Student: The target is a bacterial acylphosphatase, with this sequence: MLKQVHLYIKGDVIGVGFRAWTKIQAKIIGVTGWVKNVHIHEDIYGTGGGVEAQIQGEEEKVKQIIELIKNGPPVSHVSGVQIFWQEPKEIFDEFKIVK

The starting nanobody is: EVQLVESGGGLVQPGGSLRLSCAASGRNLATSGQAWYRQAPGKGRELVAGILMSPGKSYADSVKGRFTISRDNAKNTLYLQMNSLRPEDTAVYYCVAPVMIAYPVAQGQDGLHNYWGQGTLVTVSS

Computed backbone of the complex, before any changes:
Amino acid sequence: MLKQVHLYIKGDVIGVGFRAWTKIQAKIIGVTGWVKNVHIHEDIYGTGGGVEAQIQGEEEKVKQIIELIKNGPPVSHVSGVQIFWQEPKEIFDEFKIVK
Amino acid sequence: EVQLVESGGGLVQPGGSLRLSCAASGRNLATSGQAWYRQAPGKGRELVAGILMSPGKSYADSVKGRFTISRDNAKNTLYLQMNSLRPEDTAVYYCVAPVMIAYPVAQGQDGLHNYWGQGTLVTVSS
């Protein structure tokens, strides 16, 4: 069954290859969606930039990439992850980096 | 345990207004994303409004200019002000909270589902 999550990743996650790393992990695991850098809302996450993603796939595969994202690539420091499960309305056919 | 309790639903004529409230416990709304969803009869759930990303607030196109999401951090309460209501706004409205994971306590086990309130029915009819 197709599942989807909307993620907001907080921490030292900008300028450390987070988006490229995520795309590689998504390809390996077999999930689709997108990832981008964002200004995280200060009253929710504190100060600094963050990473936003939407990820679609089989439920166990989506859970798998979430576990990887909690740690991030070696240079990053993830301090929090907001996970918002959603109903898929659009089918993503690849995983891409968005500006 | 996170608990979300919606209130403020009811029957209203087209063009009328309602204000929905969501009282939260087990979650600090000042540091968490929150959203309103709705489900019309025979339809899927759809996002109505959220405080999920910078610059802070987002709205479905169908409600922009008519609905306003807000929160009162002192009361730990989320609001949805609904103005200029239409029959197509008839739905059960749900307060929804995401899963939040924070370090250094790596609690990667419970993250299977959002937290949902029980819903409050809004009926817009003559």
């Amino acid at each position: 069954m197709l599942k989807q999550v909307h993620l907001y990743i907080k921490g030292d996650v900008i300028g450390v290859g987070f988006r490229a790393w995520t795309k590689i992990q998504a390809k390996i695991i077999g999930v689709t969606g997108w990832v981008k850098n964002v200004h995280i809302h200060e009253d929710i996450y504190g100060t600094g930039g963050g990473v936003e993603a939407q990820i679609q796939g089989e439920e166990e595969k989506v859970k798998q990439i979430i576990e990887l994202i909690k740690n991030g690539p070696p240079v990053s420091h993830v301090s929090g992850v907001q996970i918002f499960w959603q109903e898929p309305k659009e089918i993503f056919d690849e995983f891409k980096i968005v500006k | 345990e996170v608990q979300l309790v919606e209130s403020g639903g009811g029957l209203v004529q087209p063009g009328g207004s309602l204000r929905l409230s969501c009282a939260a416990s087990g979650r600090n709304l000042a540091t968490s994303g929150q959203a309103w969803y709705r489900q019309a009869p025979g339809k899927g759930r759809e996002l109505v409004a959220g405080i999920l990303m910078s610059p802070g607030k987002s709205y479905a196109d169908s409600v922009k200019g008519r609905f306003t999401i807000s929160r009162d951090n002192a009361k730990n309460t989320l609001y949805l002000q609904m103005n200029s209501l239409r029959p197509e706004d008839t739905a059960v409205y749900y307060c929804v909270a995401p899963v939040m994971i924070a370090y250094p306590v790596a609690q990667g086990q419970d993250g299977l589902h959002n937290y949902w309130g029980q819903g409050t029915l809004v009926t817009v009819s003559s």

Tutor: The structures and binding effects here are model predictions, so experiments might show something different.

Student: Numbering each chain sequentially, what does G33P in the binder's CDR1 do?

Tutor: It is predicted to impair binding severely. The G33 backbone hydrogen-bonds to target Q82, whereas the variant has no reliable placement on the target. Proline restricts the backbone and lacks an amide hydrogen, which may be hard to accommodate in this particular design. The start remains the baseline.

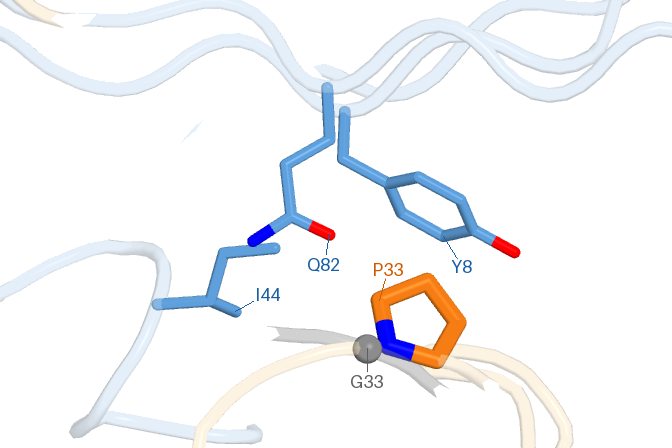
G33P is shown with the old residue in gray, the new one in orange, and target Y8, I44 and Q82 in blue. Each close-up shows one of several predicted models, with close polar atoms joined by dashes; the text goes by what most predictions agree on, which may be fewer bonds.

Student: What about V99G, A102L and H113T together in CDR3?

Tutor: This variant is predicted to bind better and becomes the baseline. G99 gives up valine's packing against target I83 but keeps the hydrogen bond between their backbones. As before, position 102 only grazes target S79 and G80, and position 113 grazes W85. These contacts don't explain the gain, and no single substitution can take the credit.

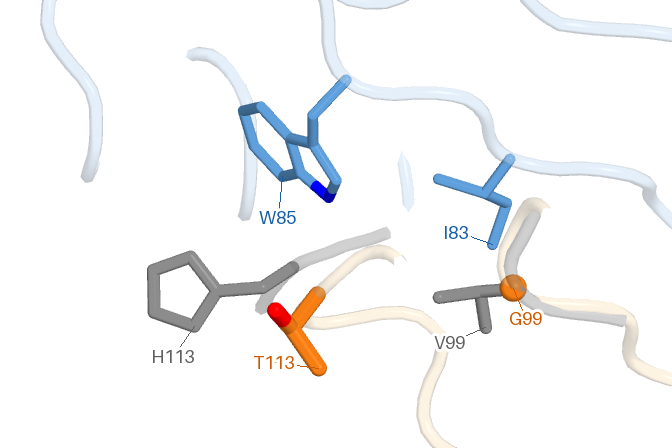
V99G and H113T appear with target I83 and W85.

Student: And T113H, which restores the histidine?

Tutor: The calculation favors it. Both residues make only marginal contact with target W85, so the reason is unclear. It does suggest that the previous gain comes from V99G, A102L or both. The new baseline carries those two, along with H113.

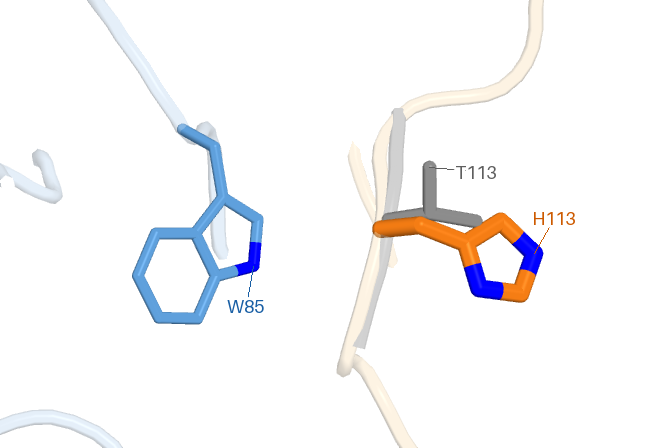
T113H is drawn beside target W85.

Student: Suppose L52G and M53W in CDR2 are combined with G99S in CDR3.

Tutor: That is predicted to impair binding, so the baseline stays. Position 52 loses its backbone hydrogen bond to target Q82 and merely brushes I44. Like the methionine, W53 hydrogen-bonds to target H6 and lies against F84, and it adds packing with H6 and Y8. S99 keeps the backbone bond to target I83. The loss at 52 may outweigh the added aromatic contact, though the effects can't be separated.

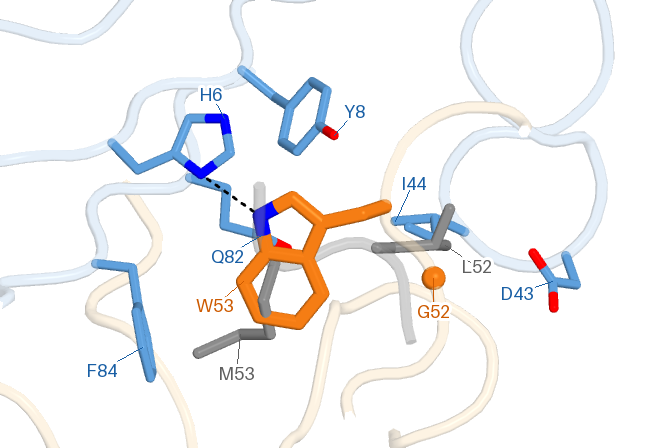
M53W and L52G are shown near target H6, Y8, I44, Q82 and F84, with the old binder overlaid on the new pose.

Student: How does G111D in CDR3 fare?

Tutor: It is predicted to bind worse than the baseline. The glycine backbone hydrogen-bonds to target W85, while aspartate makes no consistent contact. A charged side chain, or the loss of glycine's flexibility, may shift this part of the loop.

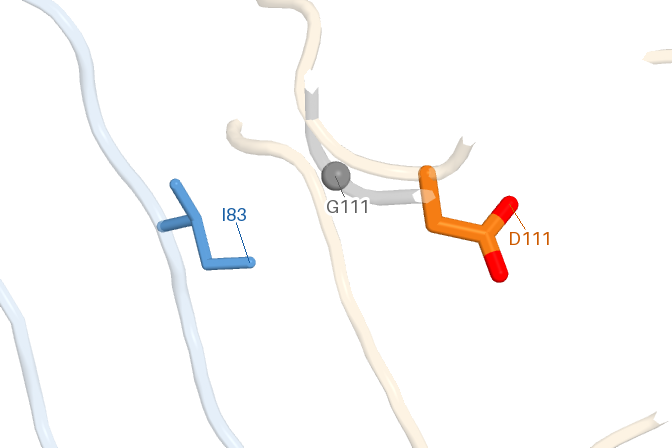
G111D appears with target I83.

Student: What happens with G99V, L102G and N114E, all in CDR3?

Tutor: The calculation strongly disfavors this variant and gives it no dependable bound structure. In the baseline, G99 pairs with the target's I83 backbone and L102 makes only glancing contacts. N114 rests against target F84 and W85 and hydrogen-bonds to the W85 backbone. Since the start docks with valine at 99, the longer, charged glutamate is a plausible cause, but L102G could also contribute.

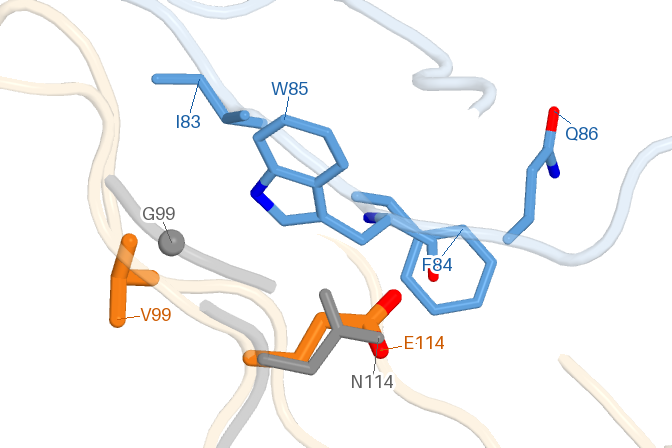
N114E and G99V are overlaid on the earlier design's pose beside target I83, F84, W85 and Q86.

Student: What does M53K do in CDR2?

Tutor: It is predicted to impair binding. Methionine contacts target F84 and makes a backbone hydrogen bond to H6, while lysine only leans against H6. Binder R71 gains a hydrogen bond to the target's D43 backbone, but that apparently doesn't make up for replacing a hydrophobic contact with a charged side chain.

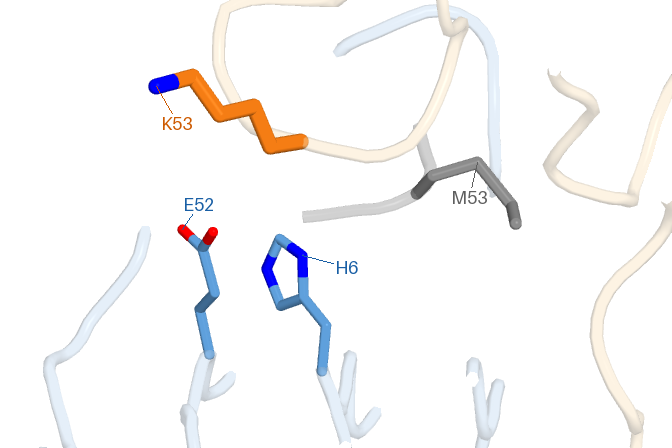
M53K is shown with target H6 and E52, the old binder superposed on the new pose.

Student: And one substitution in each CDR, with G33A, S54N and M100R?

Tutor: The combination is disfavored by the calculation. A33 keeps the backbone bond to target Q82 and adds packing with Y8 and F84, and binder T31 gains a backbone bond to Q82. Position 54 shifts from skimming target H6 and Y8 to skimming H6, W34, K36 and E52. R100 lies against Q82, as methionine does. The contacts offer no clear reason for the decline.

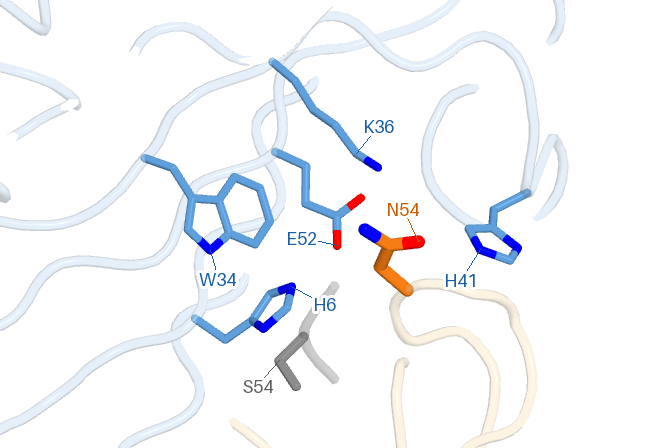
S54N is drawn among target H6, W34, K36, H41 and E52, with the old binder laid over the new pose.

Student: How about S32D in CDR1?

Tutor: This variant is predicted to bind worse. Serine and aspartate both sit at the edge of contact with target Q82, so no lost interaction accounts for it. One possibility is the cost of placing a charge near the interface without a partner.

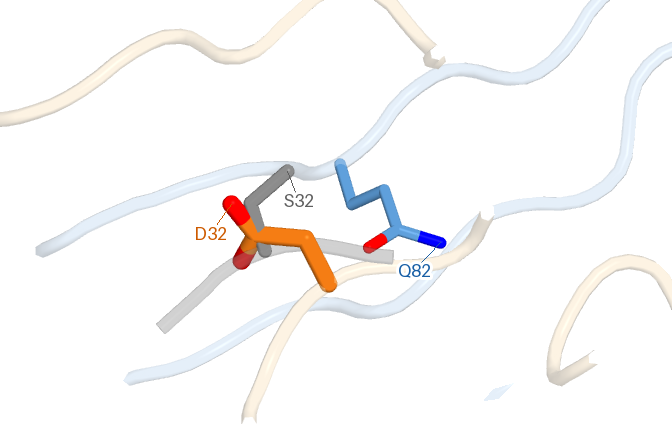
S32D appears next to target Q82.

Student: What is the effect of P55G in CDR2?

Tutor: It is predicted to impair binding greatly, and the baseline is unchanged. Proline has only light contact with target Y8 and E52, and glycine has none that persists. That loss seems too small for the effect, so the proline ring may matter mainly for holding CDR2 in shape.

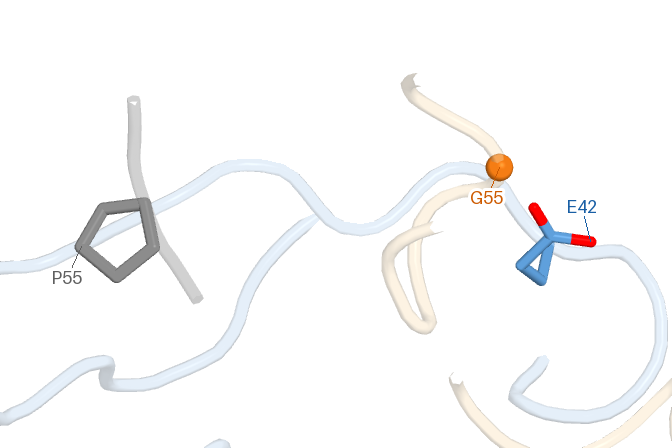
P55G is shown with target E42, the old binder overlaid on the new pose.

Student: What does G33P do on the current baseline?

Tutor: Here it is predicted to improve binding, and it is carried forward. P33 trades the backbone hydrogen bond to target Q82 for packing against Y8 and F84, aromatic side chains that suit its nonpolar ring. Binder T31 and S32 now hydrogen-bond to Q82 instead. The binder's L52 backbone gains a bond to target Y8, while G111 loses its bond to target W85.

The same substitution is strongly disfavored in the start, which differs only in having V99 and A102. Presumably the altered CDR3 lets the binder settle in a way that accommodates proline.

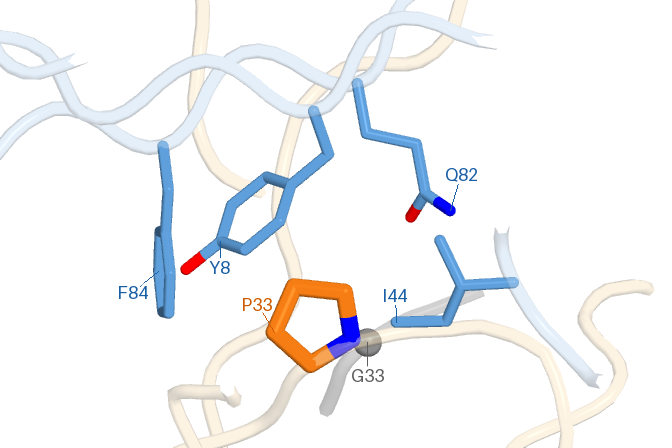
G33P is drawn with target Y8, I44, Q82 and F84.

Student: What about P98R in CDR3?

Tutor: It is predicted to bind far worse than the new baseline. P98 nestles against target Q82, I83 and F84, and with arginine no convincing complex emerges. A long, charged side chain probably fits poorly against this stretch of strand, and the loop also loses proline's rigidity.

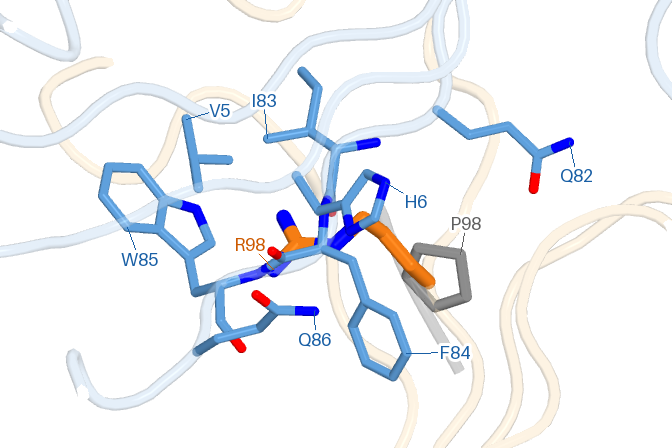
P98R is superposed on the earlier design's pose near target H6, Q82, I83, F84 and W85.

Student: How do P33A, M53R and Y103P, spread across the CDRs, perform together?

Tutor: The calculation disfavors them. A33 keeps contact with target Y8 and regains the Q82 bond, but leaves F84. R53 loses methionine's packing with target Y8, H41 and I44. Y103 lies along target V78, S79 and G80 and hydrogen-bonds to the K70 and S79 backbones, whereas proline only grazes that strand.

Binder S32 and S54 also lose hydrogen bonds, although binder Y37 reaches target F84 and G111 bonds to W85 again. With losses in every loop, the blame can't be assigned to one substitution.

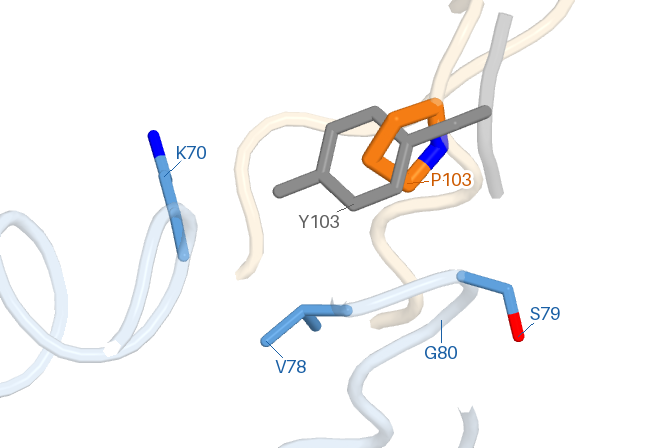
Y103P appears with target K70, V78, S79 and G80.

Student: And N114S alone, in CDR3?

Tutor: That is predicted to impair binding sharply. Asparagine both packs against target F84 and W85 and bonds to the W85 backbone, while the serine variant can't be placed with confidence. Serine can form hydrogen bonds too, but it may be too short to fill either role here.

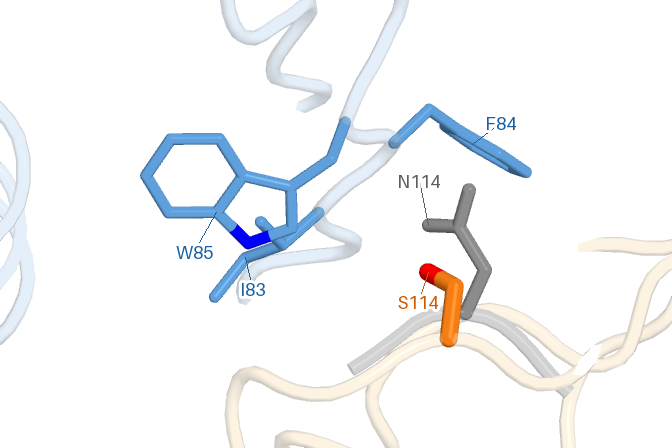
N114S is shown beside target I83, F84 and W85.

Student: What about N114I at the same position?

Tutor: It too is predicted to bind much worse, with no trustworthy pose. Isoleucine offers hydrophobic bulk to target F84 and W85, but it branches close to the backbone and its side chain cannot hydrogen-bond. Taken with serine, this suggests that the site needs both asparagine's shape and its polar amide.

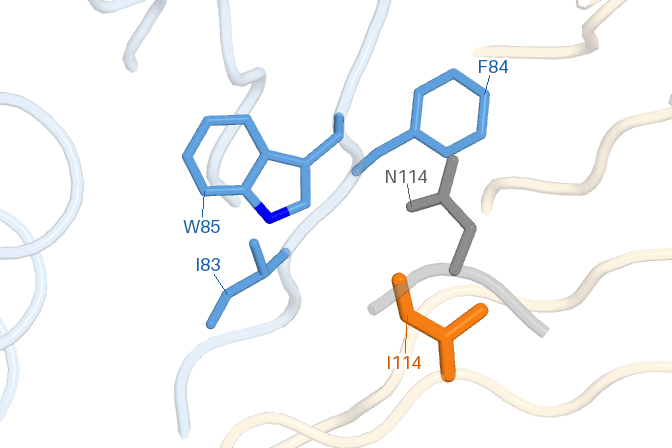
N114I is drawn with target I83, F84 and W85.

Student: How does S54G in CDR2 compare with the baseline?

Tutor: The calculation strongly disfavors it. In this baseline, S54 hydrogen-bonds to target K36 and E52, and its backbone also bonds to E52. Glycine only brushes target Y8 and E52, and binder M53 loses contact with target H41. Removing the hydroxyl probably releases a polar anchor and loosens the loop.

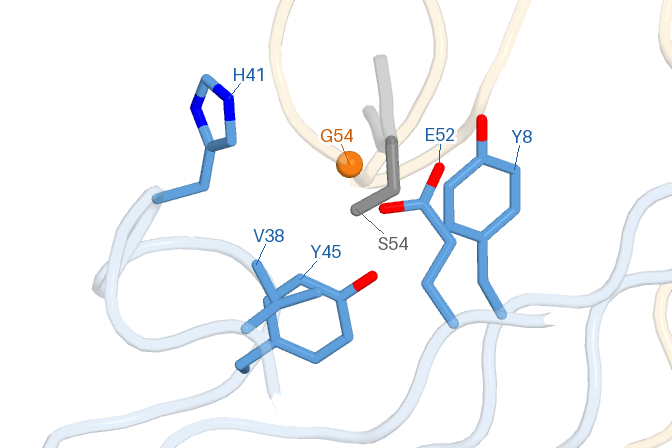
S54G is shown near target Y8, V38, H41, Y45 and E52, with the old binder overlaid on the new pose.

Student: Which design comes out best overall?

Tutor: The one carrying G33P, V99G and A102L. It is predicted to bind far better than the start, with moderate confidence in the modelled interface. Its sequence is: EVQLVESGGGLVQPGGSLRLSCAASGRNLATSPQAWYRQAPGKGRELVAGILMSPGKSYADSVKGRFTISRDNAKNTLYLQMNSLRPEDTAVYYCVAPGMILYPVAQGQDGLHNYWGQGTLVTVSS

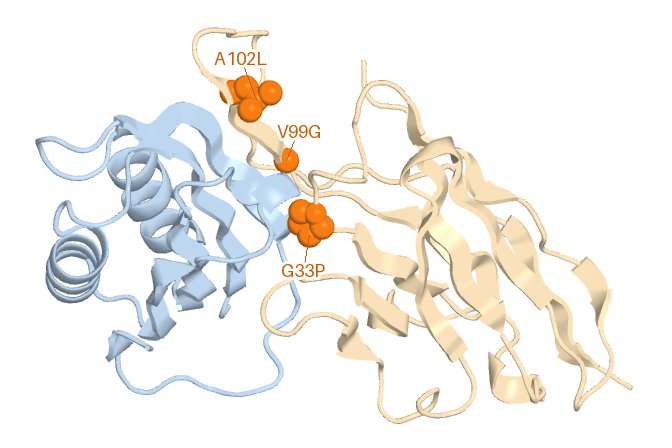
The whole final complex is shown with the target in pale blue, the binder in pale orange, and side chains that differ from the start as orange spheres.

Student: So what does this target want from a binder?

Tutor: The predictions favor a CDR3 that runs along the target strand from V78 to W85. Binder G99, I101 and Y103 make backbone hydrogen bonds with target I83, V81 and S79, respectively. Compact P98 sits against the strand, while the larger I101, Y103 and L112 reach the target helix at K70, K63 and I66. At binder position 114, asparagine is strongly preferred to serine or isoleucine.

Around target Y8 and F84, the favored design offers nonpolar side chains, including P33, L52 and M53, though proline at 33 helps only with the altered CDR3. Target Q82 takes hydrogen bonds from binder T31 and S32, and target K36 and E52 pair with the small, polar S54.

The predictions argue against glycine at binder positions 54 and 55, and against the charged residues tried singly at 32, 53, 98 and 111. Overall they favor backbone pairing along the strand, snug nonpolar cover for the aromatic patch, and uncharged hydrogen-bonding side chains at 54 and 114.